Substitutions in a minibinder against a Chloroflexota DUF4304 protein

A tyrosine on a helix near the C-terminus stands out in this site, offering both a ring to pack against and a hydroxyl for hydrogen bonding. It belongs to the target, a DUF4304 domain-containing protein from Chloroflexota. The binder is a three-helix minibinder of 66 residues.

Target sequence: MKKANFERLIKKTFLSLETKFGFKKIKTEYHSGGVIVCFQNPTTEVILNYEIGEFPWVTIADINNPEIDRTSLDWLLVELGERKTPTTDEVFLPARMDDAQLEVELQKRSAQLLRFGADFLKGDFTLLPKLQKRAEDYLAECKKIADRYTIKS

Starting binder: MKKEIKDMTKEEFIELIKALARAARETKSKKNEAKRELIRKQVKKFFNRGSEEDLQEALKLFKEVF

A model of the two together, with the target as the first chain:
């Protein structure tokens, strides 16, 4: 997708974040194979990450408690019972998304953020410690899986 | 007793790849961010090329960070 088309899509797709929750887009950073878009209001940072060949990824941070690491929209969906696992199928995407597919995925992420993330968007981070615990437990399980295998010497 | 990558079943292979990719995407702290990105890129390289060497490098990077 051309940069101008992407910028127009982002403005349209995340308009409610700005108008309903007081966010401003503070940064769009293009890099080889991807883009990072940062939105902020007085309490909350939302980062959209998109890499070619992967699904868009949204993370959320409490900017007034920077010692607490950000969480992901995926962990929020797991906590709220909207998803069984924290990850998408992006590791197994057989093909790159075209522009129409990317638009659908961005609209999906925006709708999920607005519907299920409203407390975070308003600055209520009560769930953040629980999401961090889920992420920690998940990484411990990933480490157990990796520890089953030896590196060839 | 640990198992060599070459002896993995298809199910074990999928489980390991998912674990490495998922762990590399989780944002934990800024001090490890560069290493997480290296792991993510290495897992993506393996996914695109399918070589055992790429998987072993991804696992090596993972064990250095986690």
């Amino acid at each position: 997708m051309k940069k101008a088309n992407f910028e127009r899509l982002i403005k349209k797709t995340f308009l409610s974040l700005e108008t309903k929750f007081g966010f401003k887009k503070i940064k769009t950073e293009y890099h080889s194979g991807g883009v990072i878009v940062c939105f902020q209001n007085p309490t909350t940072e939302v980062i959209l990450n998109y890499e070619i060949g992967e699904f868009p990824w949204v993370t959320i941070a409490d900017i007034n408690n920077p010692e607490i690491d950000r969480t992901s929209l995926d962990w929020l969906l797991v906590e709220l019972g909207e998803r069984k696992t924290p990850t998408t199928d992006e590791v197994f995407l057989p093909a790159r998304m075209d522009d129409a597919q990317l638009e659908v995925e961005l609209q999906k992420r925006s709708a999920q953020l607005l519907r299920f993330g409203a407390d975070f968007l308003k600055g209520d981070f009560t769930l953040l410690p629980k999401l961090q615990k889920r992420a920690e437990d998940y990484l411990a399980e990933c480490k157990k899986i990796a520890d089953r295998y030896t590196i060839k010497s | 007793m640990k198992k060599e990558i070459k002896d993995m079943t298809k199910e074990e292979f999928i489980e390991l790849i998912k674990a490495l990719a998922r762990a590399a995407r989780e944002t934990k702290s800024k001090k490890n961010e560069a290493k997480r990105e290296l792991i993510r890129k290495q897992v993506k390289k393996f996914f695109n090329r399918g070589s055992e060497e790429d998987l072993q490098e991804a696992l090596k990077l993972f064990k250095e960070v986690f």

All structures and outcomes here are model predictions, untested by experiment. Each mutant is built on, and compared with, the best design so far, called the parent.

Mutant 1. The lysine 3 to glutamate variant of the binder loses predicted affinity. Lys3 makes backbone hydrogen bonds with target Arg148 and Thr150 and rests on Tyr149, whereas Glu3 finds no lasting contact and the binder shifts position. The side chain seems to matter even where the hydrogen bonds come from the backbone. The starting design remains the parent.

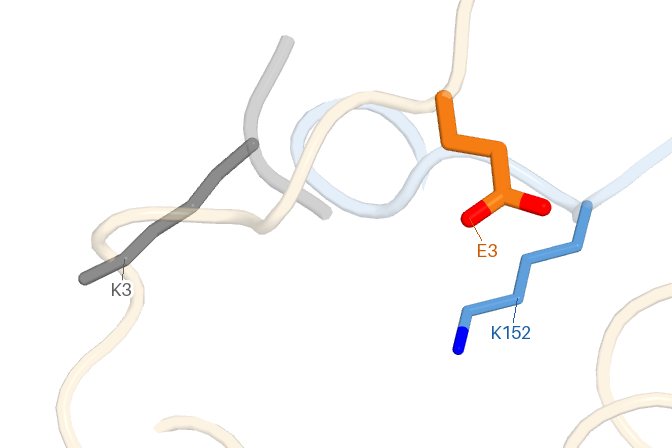
Lysine 3 (gray) to glutamate (orange) near target Lys152 (blue), with the old binder overlaid on the new pose. These views use one predicted model apiece and draw its polar contacts as dashes; the discussion ignores those that don't recur across predictions.

Mutant 2. Changing glutamate 4 to serine, arginine 22 to methionine and arginine 40 to histidine leaves the modelled hold on the target about as it was. Met22 still lies against target Tyr138, without the hydrogen bond. His40 exchanges salt bridges to target Glu51 and Glu54 for a hydrogen bond to Glu54 and contact with Phe92. Gains and losses may cancel, and the parent stays.

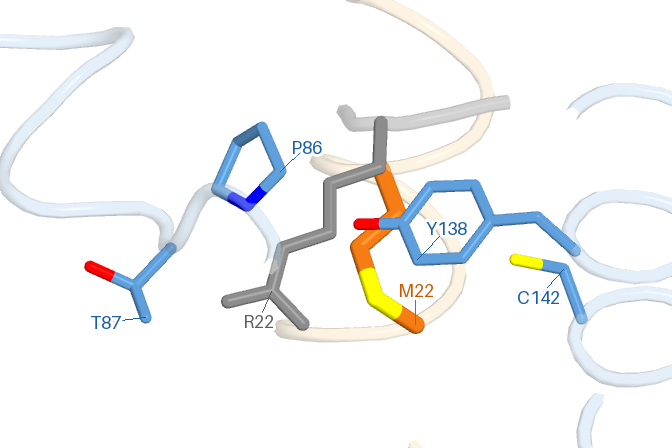
Arginine 22 to methionine, with target Thr87, Tyr138 and Cys142.

Mutant 3. With arginine 22 to glutamate and lysine 28 to asparagine, the binder is expected to bind much as before. Glu22 preserves the hydrogen bond to target Tyr138 and adds contact with Thr87, while Asn28 leaves target Leu139 and only grazes the surface. Neither substitution is carried forward here.

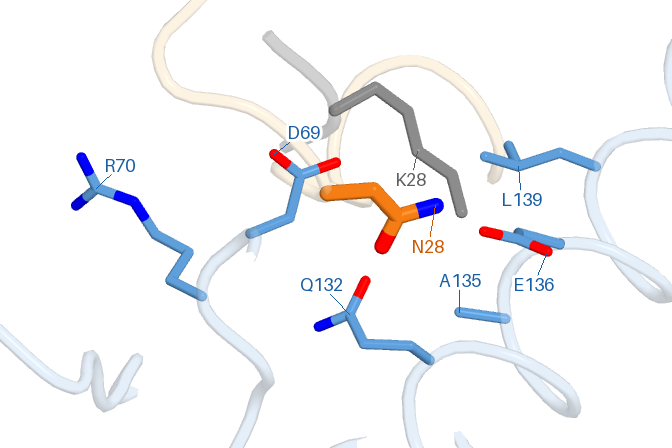
Lysine 28 to asparagine, with target Asp69, Arg70, Ala135 and Leu139.

Mutant 4. Glutamate 26 to tyrosine with lysine 44 to arginine: a predicted improvement. Glu26 lies against target Trp75 and Leu139; Tyr26 instead meets target Pro86 and Tyr138, with a backbone hydrogen bond to Trp75. Arg44 retains the salt bridge to target Glu54. An aromatic ring plausibly suits the proline and tyrosine surface, though the two substitutions cannot be credited separately. This mutant becomes the parent.

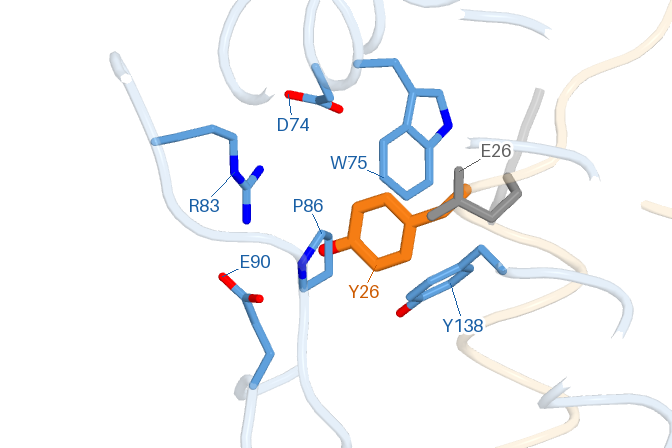
Glutamate 26 to tyrosine near target Trp75, Pro86 and Tyr138, with the old binder overlaid on the new pose.

Mutant 5. Relative to the parent, glutamate 12 to aspartate, alanine 21 to asparagine and phenylalanine 66 to tyrosine weaken the computed association. All three keep their target partners: Tyr149 for Asp12, Phe92 for Asn21, and Leu139 and Lys143 for Tyr66. These contacts do not explain the loss, although polar groups beside nonpolar surfaces may be costly. The parent stays.

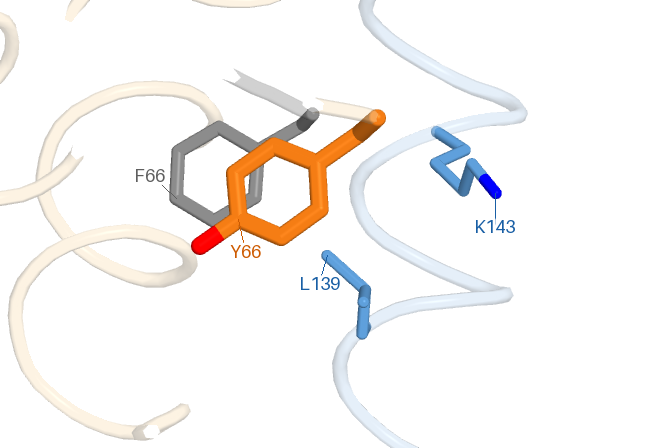
Phenylalanine 66 to tyrosine, with target Leu139 and Lys143.

Mutant 6. The glutamate 37 to arginine variant gains a great deal of predicted affinity. On the binder's second helix, Glu37 hydrogen-bonds to target His31 but sits close to the negative charge of target Glu51. Arg37 rests on that histidine and removes the repulsion, a likely source of the gain. Elsewhere, binder Arg22 picks up a salt bridge to target Glu141. Arg37 is carried forward.

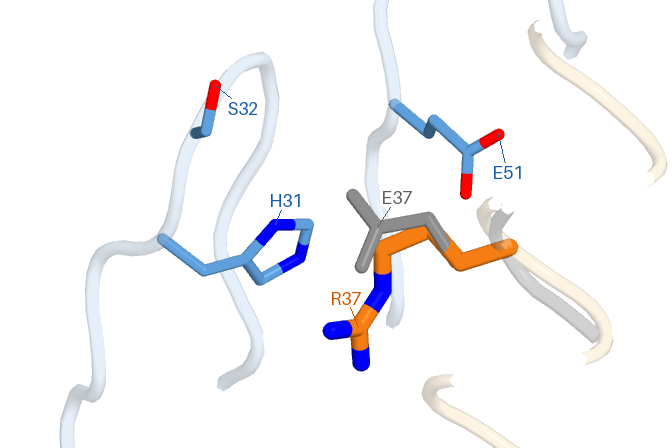
Glutamate 37 to arginine, with target His31, Ser32 and Glu51.

Mutant 7. Changing alanine 23 to glycine and arginine 25 to lysine leaves the modelled hold looser. Gly23 lacks the methyl group that touches target Cys142, and glycine may also destabilize the first helix. Lys25 keeps the salt bridge to target Glu54 but loses arginine's hydrogen bond and packing with Val91. Either could be responsible, and both are dropped.

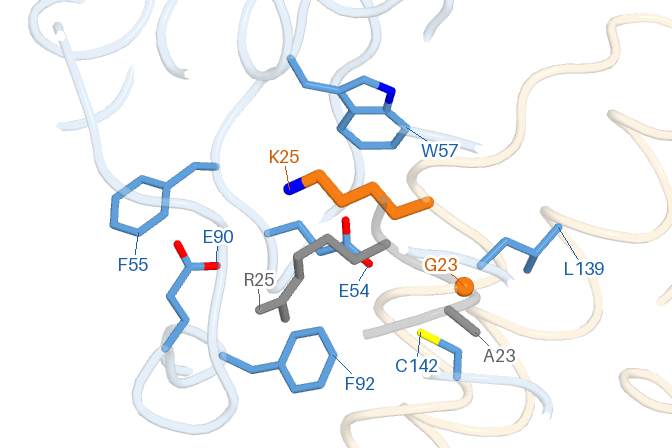
Arginine 25 to lysine and alanine 23 to glycine, with target Glu54, Trp57, Leu139 and Cys142.

Mutant 8. With glutamate 4 to aspartate, phenylalanine 47 to methionine and phenylalanine 62 to leucine, the binder is expected to bind far less avidly. Asp4 largely withdraws from target Thr150 and Lys152, Met47 loses target Phe92, and Leu62 loses target Lys143 and Ala146. Separate patches loosen together, so the cost cannot be assigned to one. The parent stays.

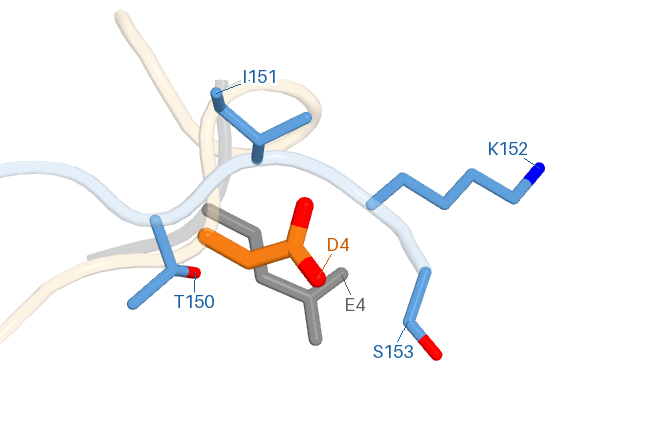
Glutamate 4 to aspartate, with target Thr150 through Ser153.

Mutant 9. Arginine 22 to glutamate alone: a large predicted impairment. In this parent, Arg22 touches target Val91, Tyr138 and Cys142 and pairs with Glu141. Glu22 keeps only Tyr138 of these, adding target Thr87. The same substitution is tolerated in mutant 3, which suggests that its cost depends on the rest of the binder and on how extensively the arginine is engaged. Arg22 stays.

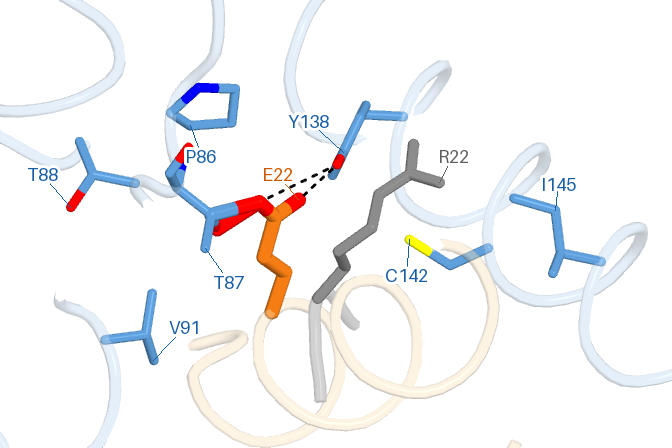
Arginine 22 to glutamate, with target Thr87, Val91, Tyr138 and Cys142.

Mutant 10. Lysine 28 to arginine does not appreciably alter the computed association. From the loop after the binder's first helix, both residues lie on target Trp57, Thr59 and Ser72 and make a backbone hydrogen bond to Arg70. The larger cation appears to add nothing, and the parent stays.

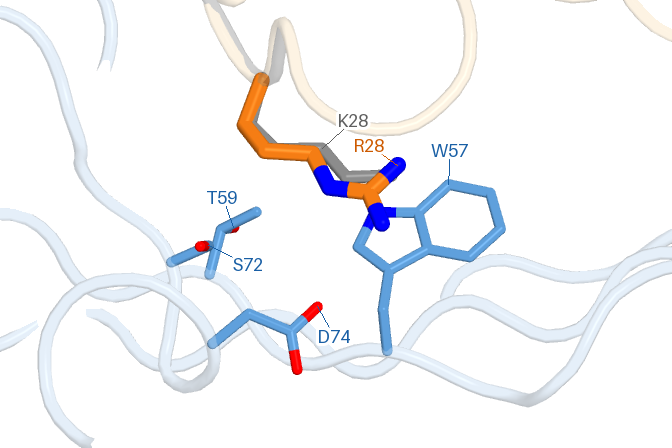
Lysine 28 to arginine, with target Trp57, Thr59, Ser72 and Asp74.

Mutant 11. The variant with alanine 19 to methionine and phenylalanine 62 to tyrosine loses much predicted affinity. Both larger side chains find contacts around target Cys142 and Ala146, but binder Ile5 loses target Thr150 and Ile151, and binder Glu12 loses Tyr149. Extra bulk against the target helix may pry the binder from the tail beyond it. Neither substitution is kept.

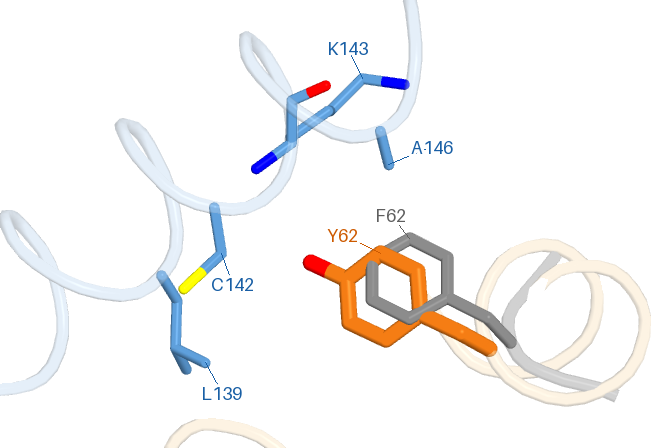
Phenylalanine 62 to tyrosine, with target Cys142, Lys143 and Ala146.

Mutant 12. Changing glutamate 4 to proline, lysine 28 to asparagine and glutamine 56 to lysine leaves the modelled hold tighter. Pro4 touches target Ser153 in place of Thr150 and Lys152. Asn28 gives up target Trp57 and settles along the loop from Arg70 to Ser72, while residue 56 still only brushes target Ile151. Binder Arg40 also regains its salt bridge to target Glu54. A closer fit of the loops may help, but no substitution is isolated. All three enter the parent.

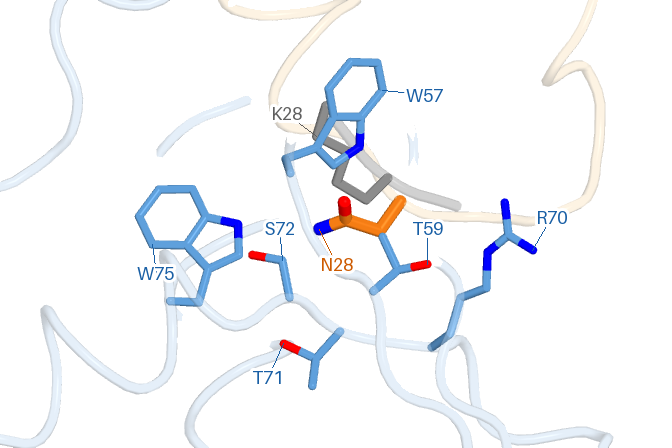
Lysine 28 to asparagine, with target Trp57, Thr59, Arg70, Thr71 and Ser72.

Mutant 13. With leucine 59 to valine and phenylalanine 66 to valine, the binder is expected to bind far less avidly. Val59 keeps target Ile151 but loses Tyr149, and Val66 keeps target Lys143 but loses Leu139. Valine is probably too short to reach these nonpolar partners from the third helix and the chain end. The parent stays.

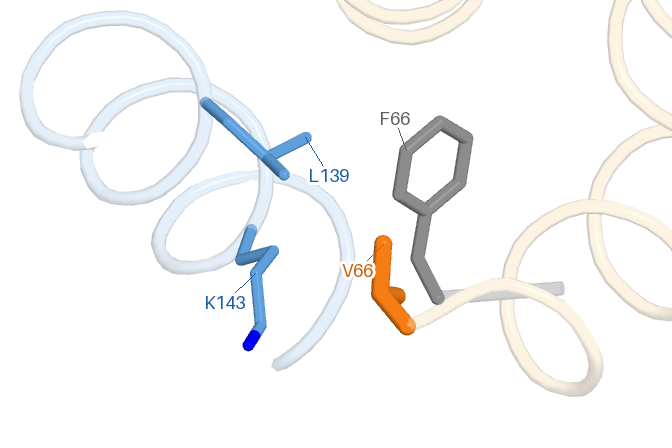
Phenylalanine 66 to valine, with target Leu139 and Lys143.

Mutant 14. Threonine 27 to isoleucine: a predicted impairment. Ile27 makes fuller contact with target Leu139, yet binder Arg22 and Tyr26 lose their hydrogen bonds to target Tyr138 and Trp75, respectively. The added packing seems to displace its neighbors, and Thr27 stays.

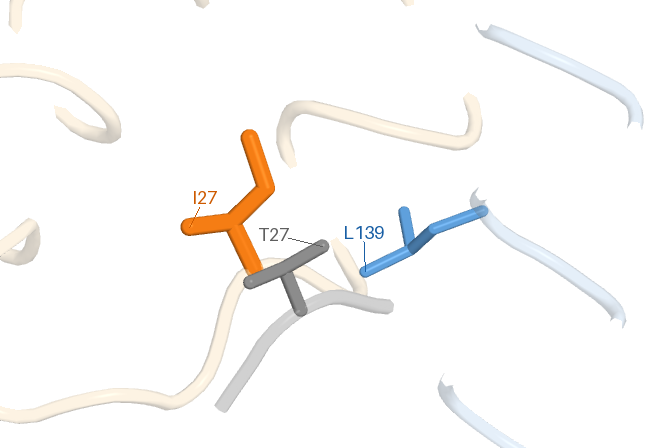
Threonine 27 to isoleucine, with target Leu139.

Mutant 15. Relative to the parent, alanine 23 to valine, tyrosine 26 to arginine and arginine 40 to tryptophan greatly weaken the computed association. Val23 adds contact with target Leu139. Arg26 pairs with target Asp74 and Glu90 but approaches the like charge of Arg83. Trp40 reaches target Val91 and Phe92 at the expense of salt bridges to Glu51 and Glu54. The electrostatic costs may outweigh the new contacts. None is kept.

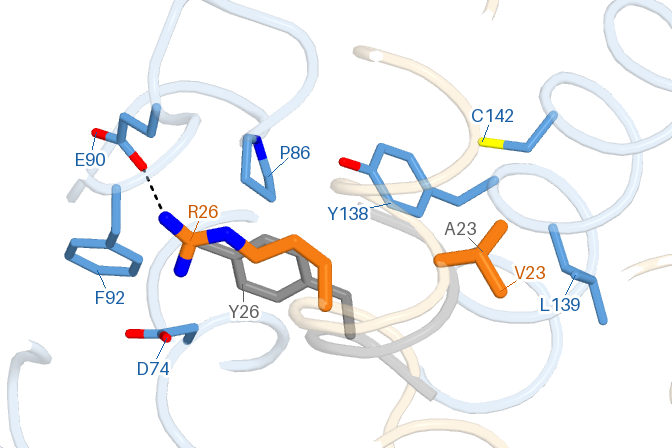
Tyrosine 26 to arginine and alanine 23 to valine, with target Asp74, Glu90, Tyr138 and Cys142.

Mutant 16. The variant with glutamate 12 to lysine and arginine 22 to glutamate loses predicted affinity sharply. Lys12 leaves target Tyr149 and brings positive charge near target Arg148. Glu22 again hydrogen-bonds to target Thr87 and Tyr138 but forfeits Thr88 and Cys142. Both charge reversals may contribute, and the parent stays.

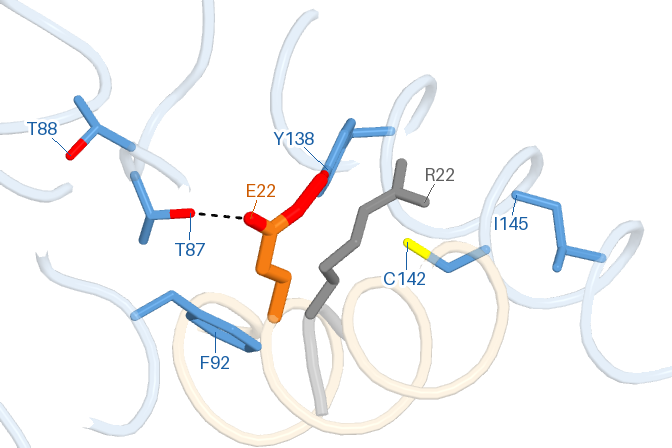
Arginine 22 to glutamate, with target Thr87, Thr88, Tyr138 and Cys142.

Mutant 17. Arginine 37 to phenylalanine leaves the modelled hold far looser. Both residues touch target His31 and Glu51, so the partners alone do not explain it. Taken with mutant 6, this suggests that positive charge near the target glutamate is valuable beyond simply removing an acid. Arg37 stays.

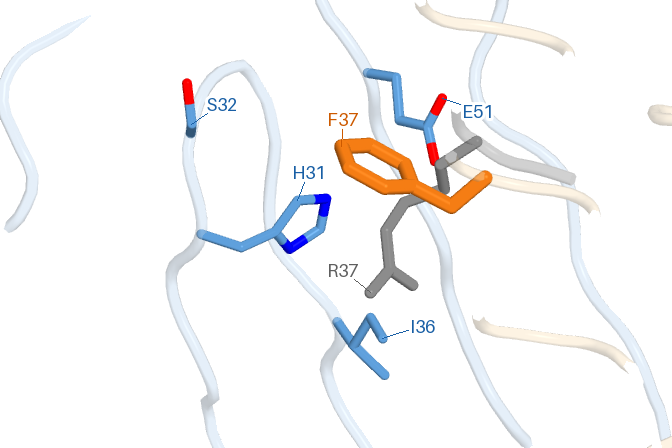
Arginine 37 to phenylalanine, with target His31, Ile36 and Glu51.

Mutant 18. With phenylalanine 62 to histidine and lysine 63 to phenylalanine, the binder is expected to bind about as before. His62 loses target Lys143 but retains Ala146. Phe63 gives up a salt bridge to target Asp147 and also covers Ala146, which may compensate. The parent is unchanged.

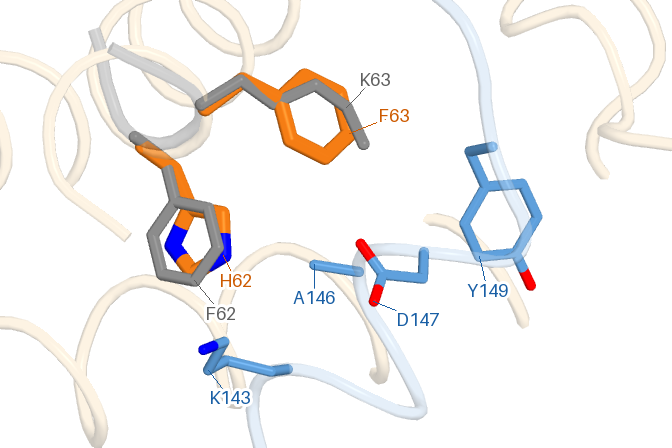
Lysine 63 to phenylalanine and phenylalanine 62 to histidine, with target Lys143, Ala146 and Asp147.

The best design overall is mutant 12, predicted to bind far better than the start, with a confidently modelled interface. It carries Pro4, Tyr26, Asn28, Arg37, Arg44 and Lys56.

Final binder: MKKPIKDMTKEEFIELIKALARAARYTNSKKNEAKRRLIRKQVRKFFNRGSEEDLKEALKLFKEVF

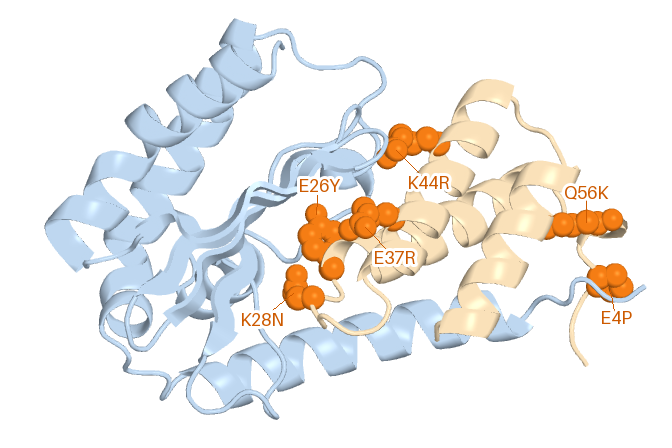
The final complex, with the target pale blue, the binder pale orange and side chains that differ from the start as orange spheres.

The predictions favor positive charge on the binder's second helix, facing target Glu51 and Glu54. Arg37 has the clearest support, with glutamate and phenylalanine both far poorer, while Arg40 and Arg44 supply the salt bridges. Around target Tyr138, they favor binder Arg22 once the surrounding interface is established. Binder Tyr26 on that same tyrosine and a compact, polar Asn28 along the target loop also appear suitable, though each arrives with other substitutions.

Along the target's last helix and tail, the favored binder keeps Lys3 and its backbone pairing, small alanines at 19 and 23, and larger hydrophobic side chains at 59 and 66. Binder Phe47 covers target Phe92, and position 62 accepts histidine when paired with Phe63. Apart from Lys3, these preferences rest on combined substitutions. The predictions argue against placing like charges together, shortening the hydrophobic side chains, and adding bulk, as at binder position 27, that wins a local contact at the cost of neighboring hydrogen bonds.